# A Helical Minibinder Against a Bacterial DUF433 Domain-Containing Protein

The surface that the binder covered on its target, a bacterial DUF433 domain-containing protein, consisted largely of loops. It ran from a glycine-rich turn, across a segment bearing an arginine and several nonpolar side chains, to parts of the neighboring helices and the C-terminal tail. Every structure and every effect on binding described here was computed, not measured.

Target sequence: MTSALQKAEVLLQEMSIGEKAQLAKWLTDDLSYRLPGVEKTTGVCGGSACIVRTRIPVWLLVEALHSGASEAQLLLSYPSLRAEDLTNAWAYYRANKVEIDGEIVENESIEV

Starting binder sequence: MSEDLKKEMEKKAEDFVKSLMEGKAKMLADQVQEVLDNLDNKAAFNKLLRFIMKMAKDKKAAIPLLSLLLSMDDEDFKEGLRILKEFIEKKMQ

Modelled complex:
């Protein structure tokens, strides 16, 4: 019957400027943060995309996978991970390939 | 940090430092301190992970250390890094 957009339009007419600003933040986050189980948080992983609940960066898991590690090996190596966390990491990588590949390349260029 | 976690961190740090490549202790200790100085520094954090992964003679010492550190909350992570630095500095003696 009434679409969600028609209902939202009515609510927008009643909202303050501050409420509209908050809604814009929620929408921006929802559209760019649709990938569950991964977050970027200041003070965690230096702000890199990481598995929620942990400090394990997505780039670290992707690099290990590209180097031949199996998912089973990753779960044994990082007991704080669940299989779901790996699924979420791969989904994040597929949607954010340039970001994650860039981090891998940047880190591999560091001389040890 | 709980006493159980502290003992586990000390064990992992000790095993890692025994596996640490010759001549790398100062470089690694400096990198640990750089991360401690600013937890928001992405480049420093990633570089530390790179160093831990690459400076061990045997990865079986590096991965358990990383796994433990990367499971910690902010307070424990900072203390874990301080513990690691202490063991590295003992090696420099």
């Amino acid at each position: 019957m009434t679409s969600a957009l028609q209902k939202a339009e009515v609510l927008l007419q009643e909202m303050s400027i501050g409420e509209k600003a908050q809604l814009a933040k929620w929408l921006t986050d929802d559209l760019s943060y649709r990938l569950p189980g991964v977050e970027k948080t200041t003070g965690v992983c230096g702000g890199s995309a990481c598995i929620v609940r942990t400090r394990i960066p997505v780039w670290l898991l992707v690099e290990a996978l590209h180097s031949g590690a199996s998912e089973a090996q990753l779960l044994l190596s990082y007991p704080s991970l669940r299989a779901e966390d790996l699924t979420n990491a791969w989904a994040y990588y597929r949607a954010n390939k340039v970001e994650i590949d860039g981090e891998i390349v940047e880190n591999e260029s560091i001389e040890v | 940090m709980s006493e159980d976690l502290k003992k586990e961190m000390e064990k992992k740090a000790e095993d890692f430092v025994k596996s640490l490549m010759e001549g790398k202790a100062k470089m690694l200790a400096d990198q640990v301190q750089e991360v401690l100085d600013n937890l928001d520094n992405k480049a420093a954090f990633n570089k530390l992970l790179r160093f831990i992964m690459k400076m061990a003679k045997d990865k079986k010492a590096a991965i358990p250390l990383l796994s433990l550190l990367l499971s910690m909350d902010d307070e424990d992570f900072k203390e874990g890094l301080r513990i690691l630095k202490e063991f590295i500095e003992k090696k420099m003696q």

The 93-residue binder met this surface mainly through its third and fourth helices. Helix 3 extended from target Cys45, Pro57 and Trp59 to the tail residues Ile110 and Val112. Helix 4 lay against target Ser77, Tyr78, Ile56 and Arg55, and helix 5 also reached that arginine. Each design carried a single replacement and was compared with the incumbent, the best design up to that point.

## Design 1: p.Leu69Lys

The replacement p.Leu69Lys, in helix 4, was computed to be strongly unfavorable. Binder Leu69 had only grazed target Arg55, yet with lysine there the complex could not be modelled reliably. So slight a contact does not explain the result. The leucine may have supported the binder's own fold, a role that a charged side chain would fill poorly.

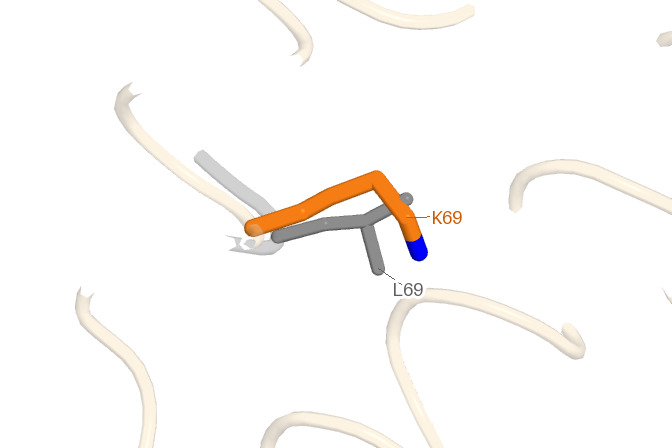
The site of p.Leu69Lys, with the old side chain in gray and the new one in orange; target residues, blue in other close-ups, are too distant to appear. Throughout, dashed lines are the polar contacts of just the one model drawn; the text follows the consensus of the predictions, so the two can differ.

## Design 2: p.Phe77Asp

In helix 5, p.Phe77Asp was computed to be highly unfavorable. Binder Phe77 had rested against target Arg55, whereas the aspartate variant had no dependable placement on the target. Although a carboxylate can pair with arginine, this position probably needed the broad surface of a ring more than an opposite charge.

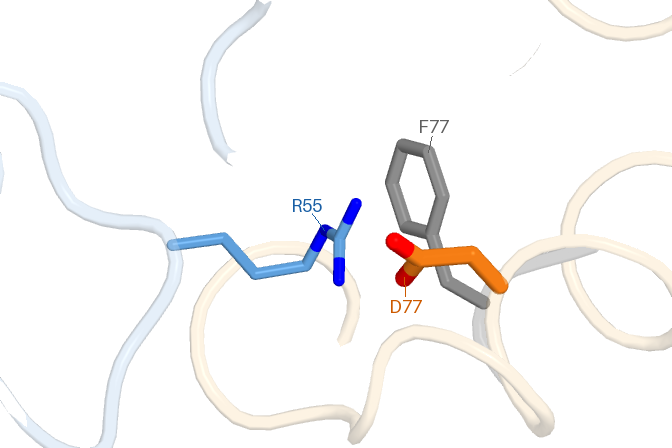
The p.Phe77Asp variant superimposed on the incumbent's pose, beside target Arg55.

## Design 3: p.Phe45Ala

A large unfavorable effect was computed for p.Phe45Ala, in helix 3. The binder's phenyl ring had covered target Cys45 and Pro57, and with only a methyl group left, the binding arrangement became uncertain. Alanine was presumably too short to span these nonpolar residues. The starting design remained the incumbent.

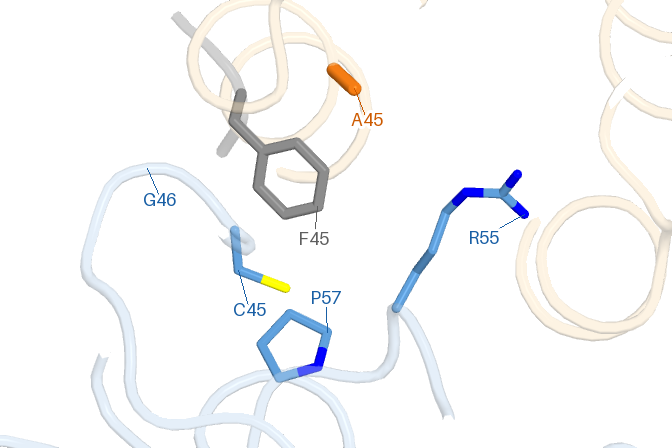
The replacement p.Phe45Ala, shown with target Cys45, Gly46, Arg55 and Pro57.

## Design 4: p.Phe45Tyr

At the same position, p.Phe45Tyr was computed to be strongly favorable, and this design became the incumbent. Binder Tyr45 kept the ring contacts with target Cys45 and Pro57 and added a hydrogen bond to the backbone of target Arg55. Farther along helix 3, binder Arg50 gained contact with target Ile110. Tyrosine appeared to suit a site where a nonpolar patch bordered an available backbone group, since its ring could cover the former while its hydroxyl reached the latter.

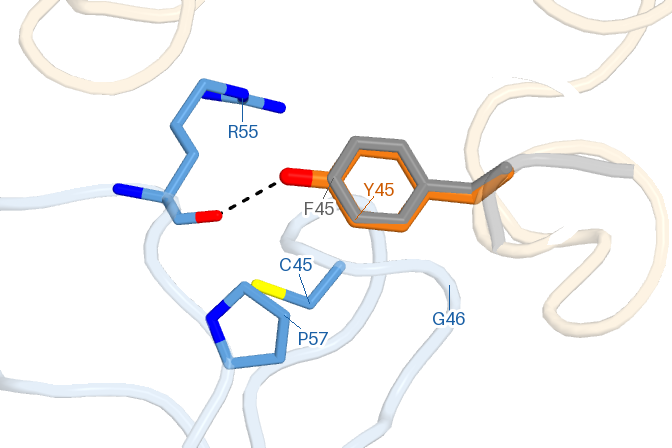
The replacement p.Phe45Tyr, shown with target Cys45, Gly46, Arg55 and Pro57.

## Design 5: p.Asp40Ser

The loop replacement p.Asp40Ser was computed to be essentially neutral and was not retained. Like the aspartate before it, binder Ser40 formed a hydrogen bond to the backbone of target Gly43, suggesting that a small polar group sufficed with or without a charge. A salt bridge also appeared between binder Arg50 and target Glu63, with no net predicted benefit.

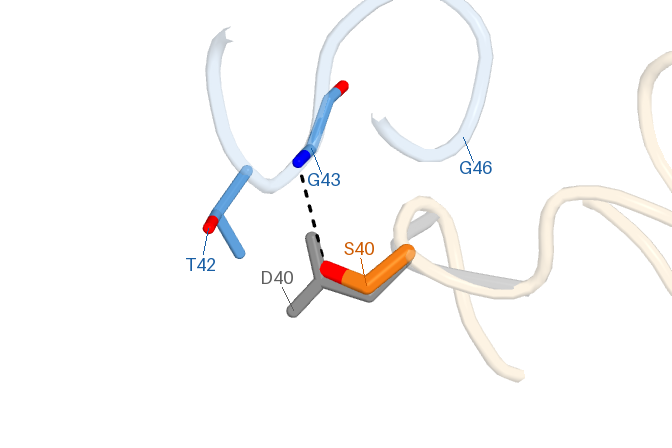
The site of p.Asp40Ser beside target Thr42, Gly43 and Gly46.

## Design 6: p.Leu70Tyr

For p.Leu70Tyr, in helix 4, the computed effect was markedly unfavorable. Binder Leu70 had fitted against target Arg55 and Ile56 while its backbone formed a hydrogen bond with that of the arginine. With tyrosine, no trustworthy model of the complex emerged. The larger, more rigid side chain may have been hard to accommodate where the main chains approached so closely.

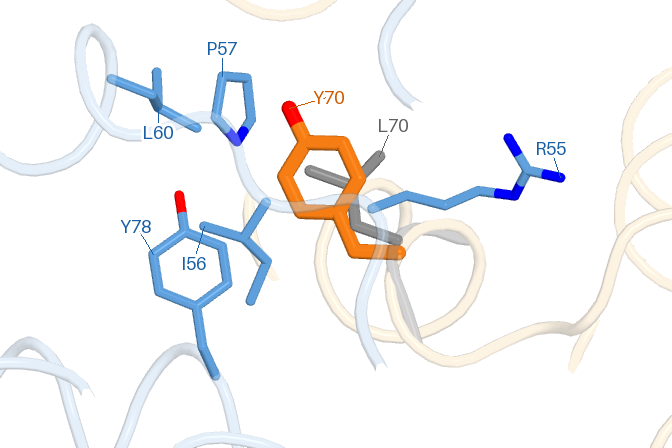
The replacement p.Leu70Tyr among target Arg55, Ile56, Pro57, Leu60 and Tyr78.

## Design 7: p.Tyr45Ile

In helix 3, p.Tyr45Ile was computed to be unfavorable by a wide margin. Binder Tyr45 had covered target Cys45 and Pro57 and bonded to the backbone of target Arg55, but the isoleucine variant could not be positioned with confidence. Isoleucine offers neither a flat ring nor a hydroxyl. Together with the alanine result, this suggested that nonpolar character alone was insufficient here.

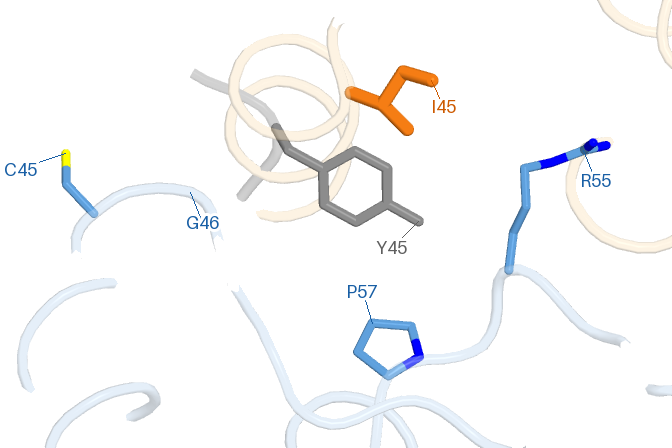
The replacement p.Tyr45Ile, shown with target Cys45, Gly46, Arg55 and Pro57.

## Design 8: p.Asp73Trp

The replacement p.Asp73Trp, in the loop between helices 4 and 5, was computed to be strongly unfavorable. Binder Asp73 had made only marginal contact with target Arg55. Tryptophan lay against target Arg53 and Thr54 and formed a hydrogen bond to the backbone of the former, but the salt bridge from binder Asp74 to target Arg55 disappeared. The bulky indole may have won its new contacts at the cost of the loop's fit around that arginine.

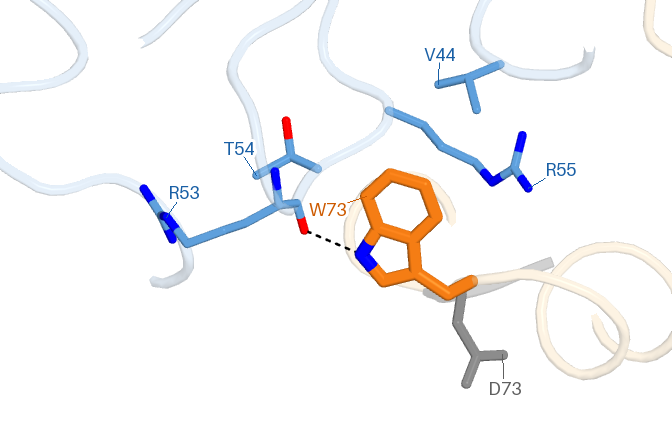
The site of p.Asp73Trp with target Val44, Arg53, Thr54 and Arg55.

## Design 9: p.Asp74Thr

At the start of helix 5, p.Asp74Thr was computed to be favorable, giving a new incumbent that carried both Tyr45 and Thr74. The aspartate's salt bridge with target Arg55 gave way to a hydrogen bond from threonine. The arginine thus kept a polar partner, which apparently did not need to be charged. The contacts alone do not show why threonine was preferred, although a neutral hydroxyl generally costs less to remove from water than a carboxylate.

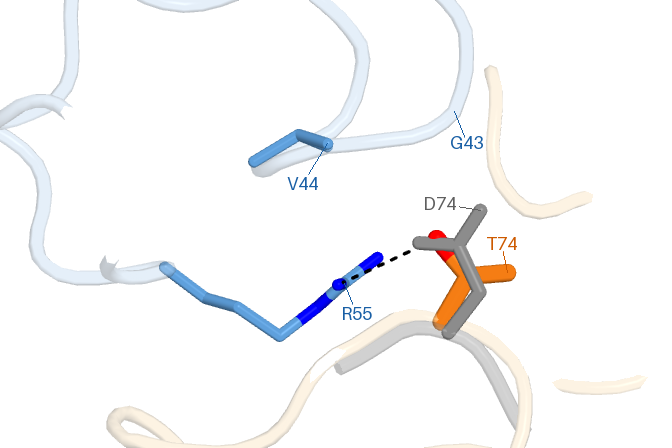
The replacement p.Asp74Thr near target Gly43, Val44 and Arg55.

## Design 10: p.Ser67Val

A sharply unfavorable outcome was computed for p.Ser67Val, in helix 4. Binder Ser67 had formed a hydrogen bond to the backbone of target Ser77 while nestling against target Tyr78. With valine, the binder's position was poorly defined. The branched hydrocarbon could not supply a side-chain hydrogen bond and may also have crowded the site.

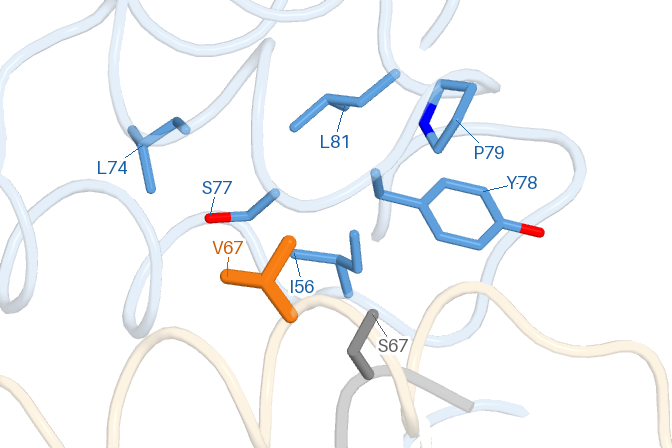
The site of p.Ser67Val among target Ile56, Leu74, Ser77, Tyr78, Pro79 and Leu81.

## Design 11: p.Asp40Ser

Introduced into the incumbent that now carried Thr74, p.Asp40Ser was computed to be neither favorable nor unfavorable to any clear degree. Serine again preserved the hydrogen bond to the backbone of target Gly43, this time without changes elsewhere. The position tolerated either residue in both backgrounds, and the binder kept Asp40.

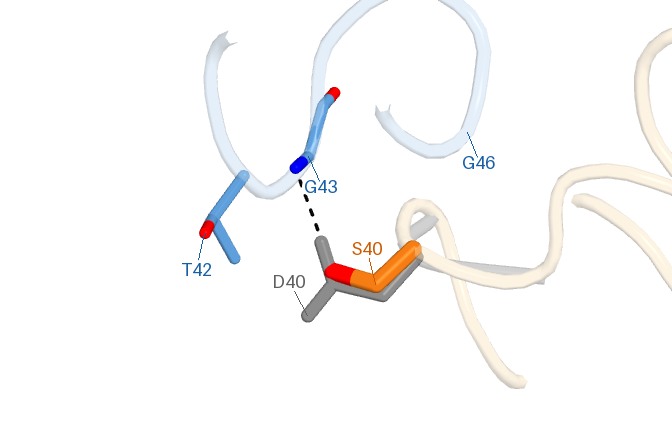
The replacement p.Asp40Ser next to target Thr42, Gly43 and Gly46.

## Design 12: p.Ser67Arg

The helix 4 replacement p.Ser67Arg was computed to be highly unfavorable. Serine had sat against target Tyr78 and bonded to the backbone of target Ser77, whereas arginine yielded no convincing bound arrangement. Arginine can donate hydrogen bonds, but only far from its own main chain. Taken with valine, it implied a need for a side chain both small and polar.

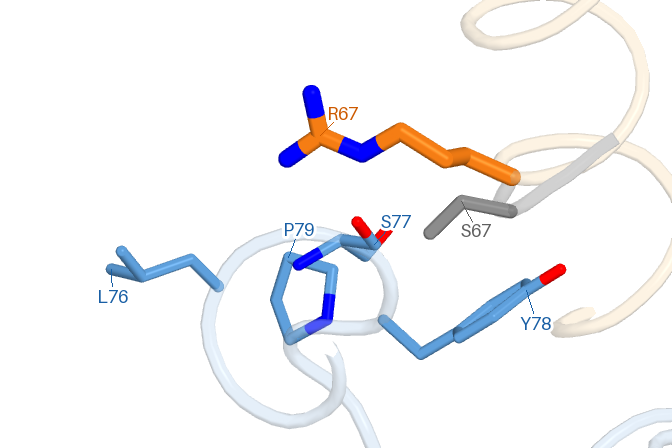
The site of p.Ser67Arg with target Leu76, Ser77, Tyr78 and Pro79.

## Design 13: p.Leu70Ile

An exchange of isomers, p.Leu70Ile, was computed to be strongly unfavorable. Binder Ile70 retained the main-chain hydrogen bond with target Arg55, still met target Arg55 and Ile56, and additionally reached target Tyr78. These contacts do not account for the penalty. Branching nearer the backbone may have strained helix 4 or its fit, and the tyrosine result likewise pointed to a site sensitive to shape.

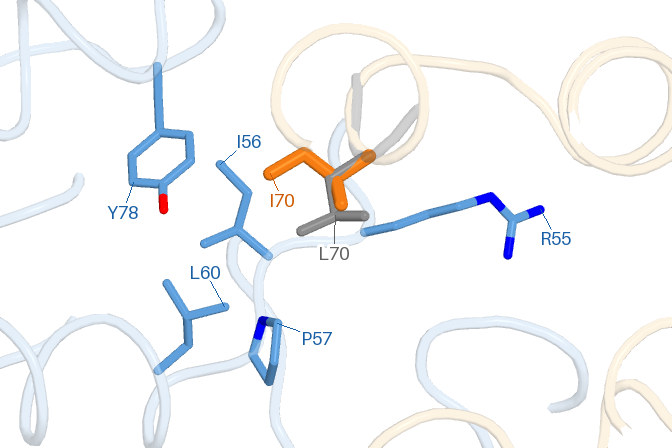
The replacement p.Leu70Ile among target Arg55, Ile56, Pro57, Leu60 and Tyr78.

## Design 14: p.Met72Glu

In the loop after helix 4, p.Met72Glu had a computed effect that was very unfavorable. Binder Met72 had formed a hydrogen bond to target Arg55 through its backbone, and the glutamate variant could not be placed reliably. Because glutamate has the same backbone atoms, the cause probably lay in the side chain. Methionine may have helped to hold the loop in a shape that a charged residue did not support.

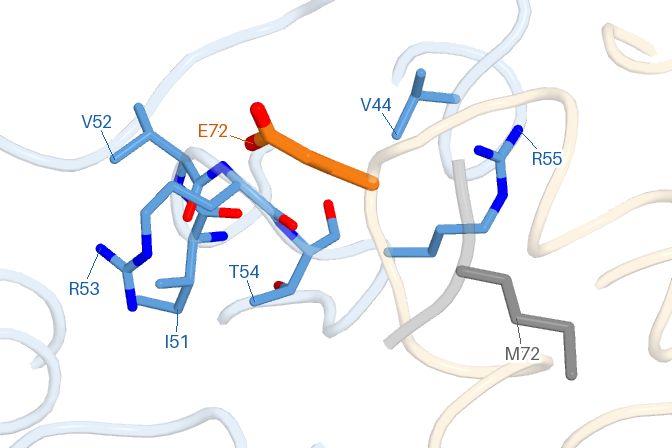
The p.Met72Glu variant superimposed on the incumbent's pose, with target Val44, Ile51, Val52, Arg53, Thr54 and Arg55.

## Design 15: p.Arg50Thr

The replacement p.Arg50Thr, in helix 3, was computed to be favorable and was carried forward in a new incumbent. Binder Arg50 had bonded to the backbone of target Asn107 and stretched along target Asn107, Glu108, Ile110 and Val112. Threonine touched only Ile110, and the salt bridge between binder Lys42 and target Glu103 was also lost.

In exchange, binder Phe51 gained contact with target Ile110, and binder Lys54 formed a hydrogen bond to that residue's backbone. The shorter side chain may have allowed the target's tail to settle more closely against the helix.

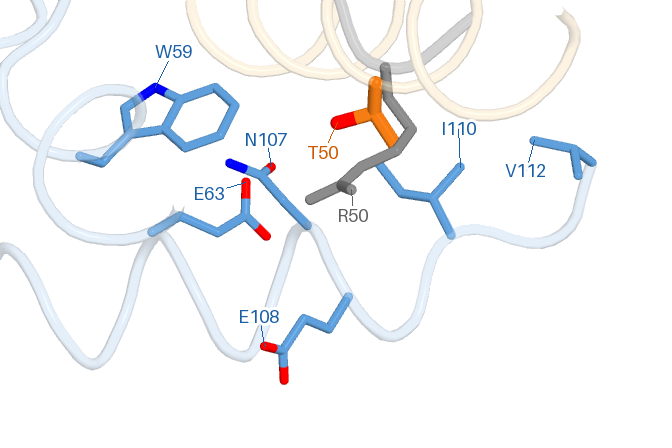
The site of p.Arg50Thr with target Trp59, Glu63, Asn107, Glu108, Ile110 and Val112.

## Design 16: p.Phe77Gln

In helix 5, p.Phe77Gln was computed to be markedly unfavorable. Glutamine merely brushed target Arg55, where the ring had lain against it. Elsewhere, binder Tyr45 lost both its hydrogen bond to that arginine's backbone and its contact with target Pro57, and binder Leu39 parted from target Gly43. New contacts, from binder Asp40 to target Thr42 and from binder Tyr45 to target Gly46, did not compensate. As with aspartate, removing the ring appeared to unsettle the wider interface.

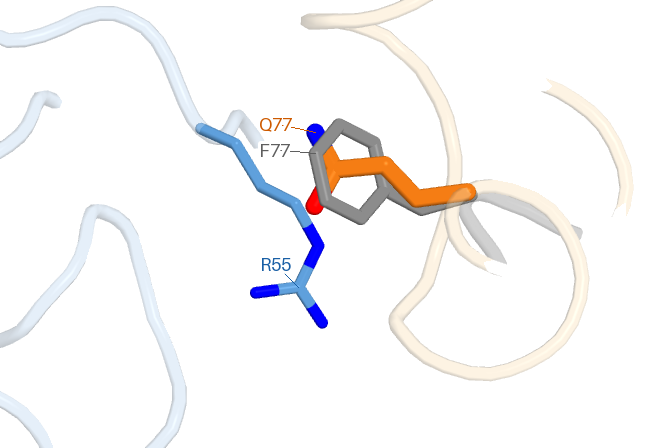
The replacement p.Phe77Gln beside target Arg55.

## The resulting binder and the target's preferences

The best of the series was design 15, which differed from the start by p.Phe45Tyr/p.Arg50Thr/p.Asp74Thr. This combination was computed to be strongly favorable relative to the starting binder, and its interface was predicted with confidence.

Final binder sequence: MSEDLKKEMEKKAEDFVKSLMEGKAKMLADQVQEVLDNLDNKAAYNKLLTFIMKMAKDKKAAIPLLSLLLSMDTEDFKEGLRILKEFIEKKMQ

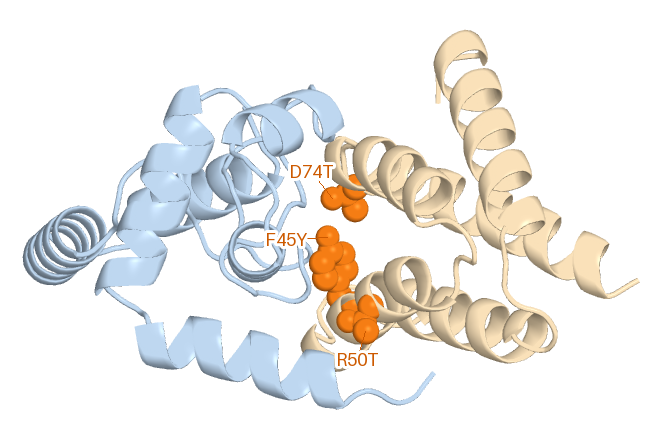
The whole final complex, with the target in pale blue, the binder in pale orange and the side chains from p.Phe45Tyr/p.Arg50Thr/p.Asp74Thr as orange spheres.

The predictions favored a binder organized around target Arg55 and its neighbors. Binder position 45 called for an aromatic ring over target Cys45 and Pro57, preferably tyrosine, whose hydroxyl could reach the arginine's backbone. Around the same arginine, the preferred binder residues were leucine at 70, methionine at 72, a neutral hydrogen-bonding threonine at 74 and phenylalanine at 77. Small side chains were favored at binder position 67, where serine met the backbone of target Ser77, and at position 50, where threonine lay beside the target's tail. Binder position 40 accepted either aspartate or serine.

The predictions disfavored removing the binder's rings at 45 or 77, enlarging Ser67, reshaping Leu70, placing tryptophan at 73, and introducing lysine at 69 or glutamate at 72. On this surface, they tended to reward close fit and hydrogen bonds to the target's backbone more than added bulk or salt bridges.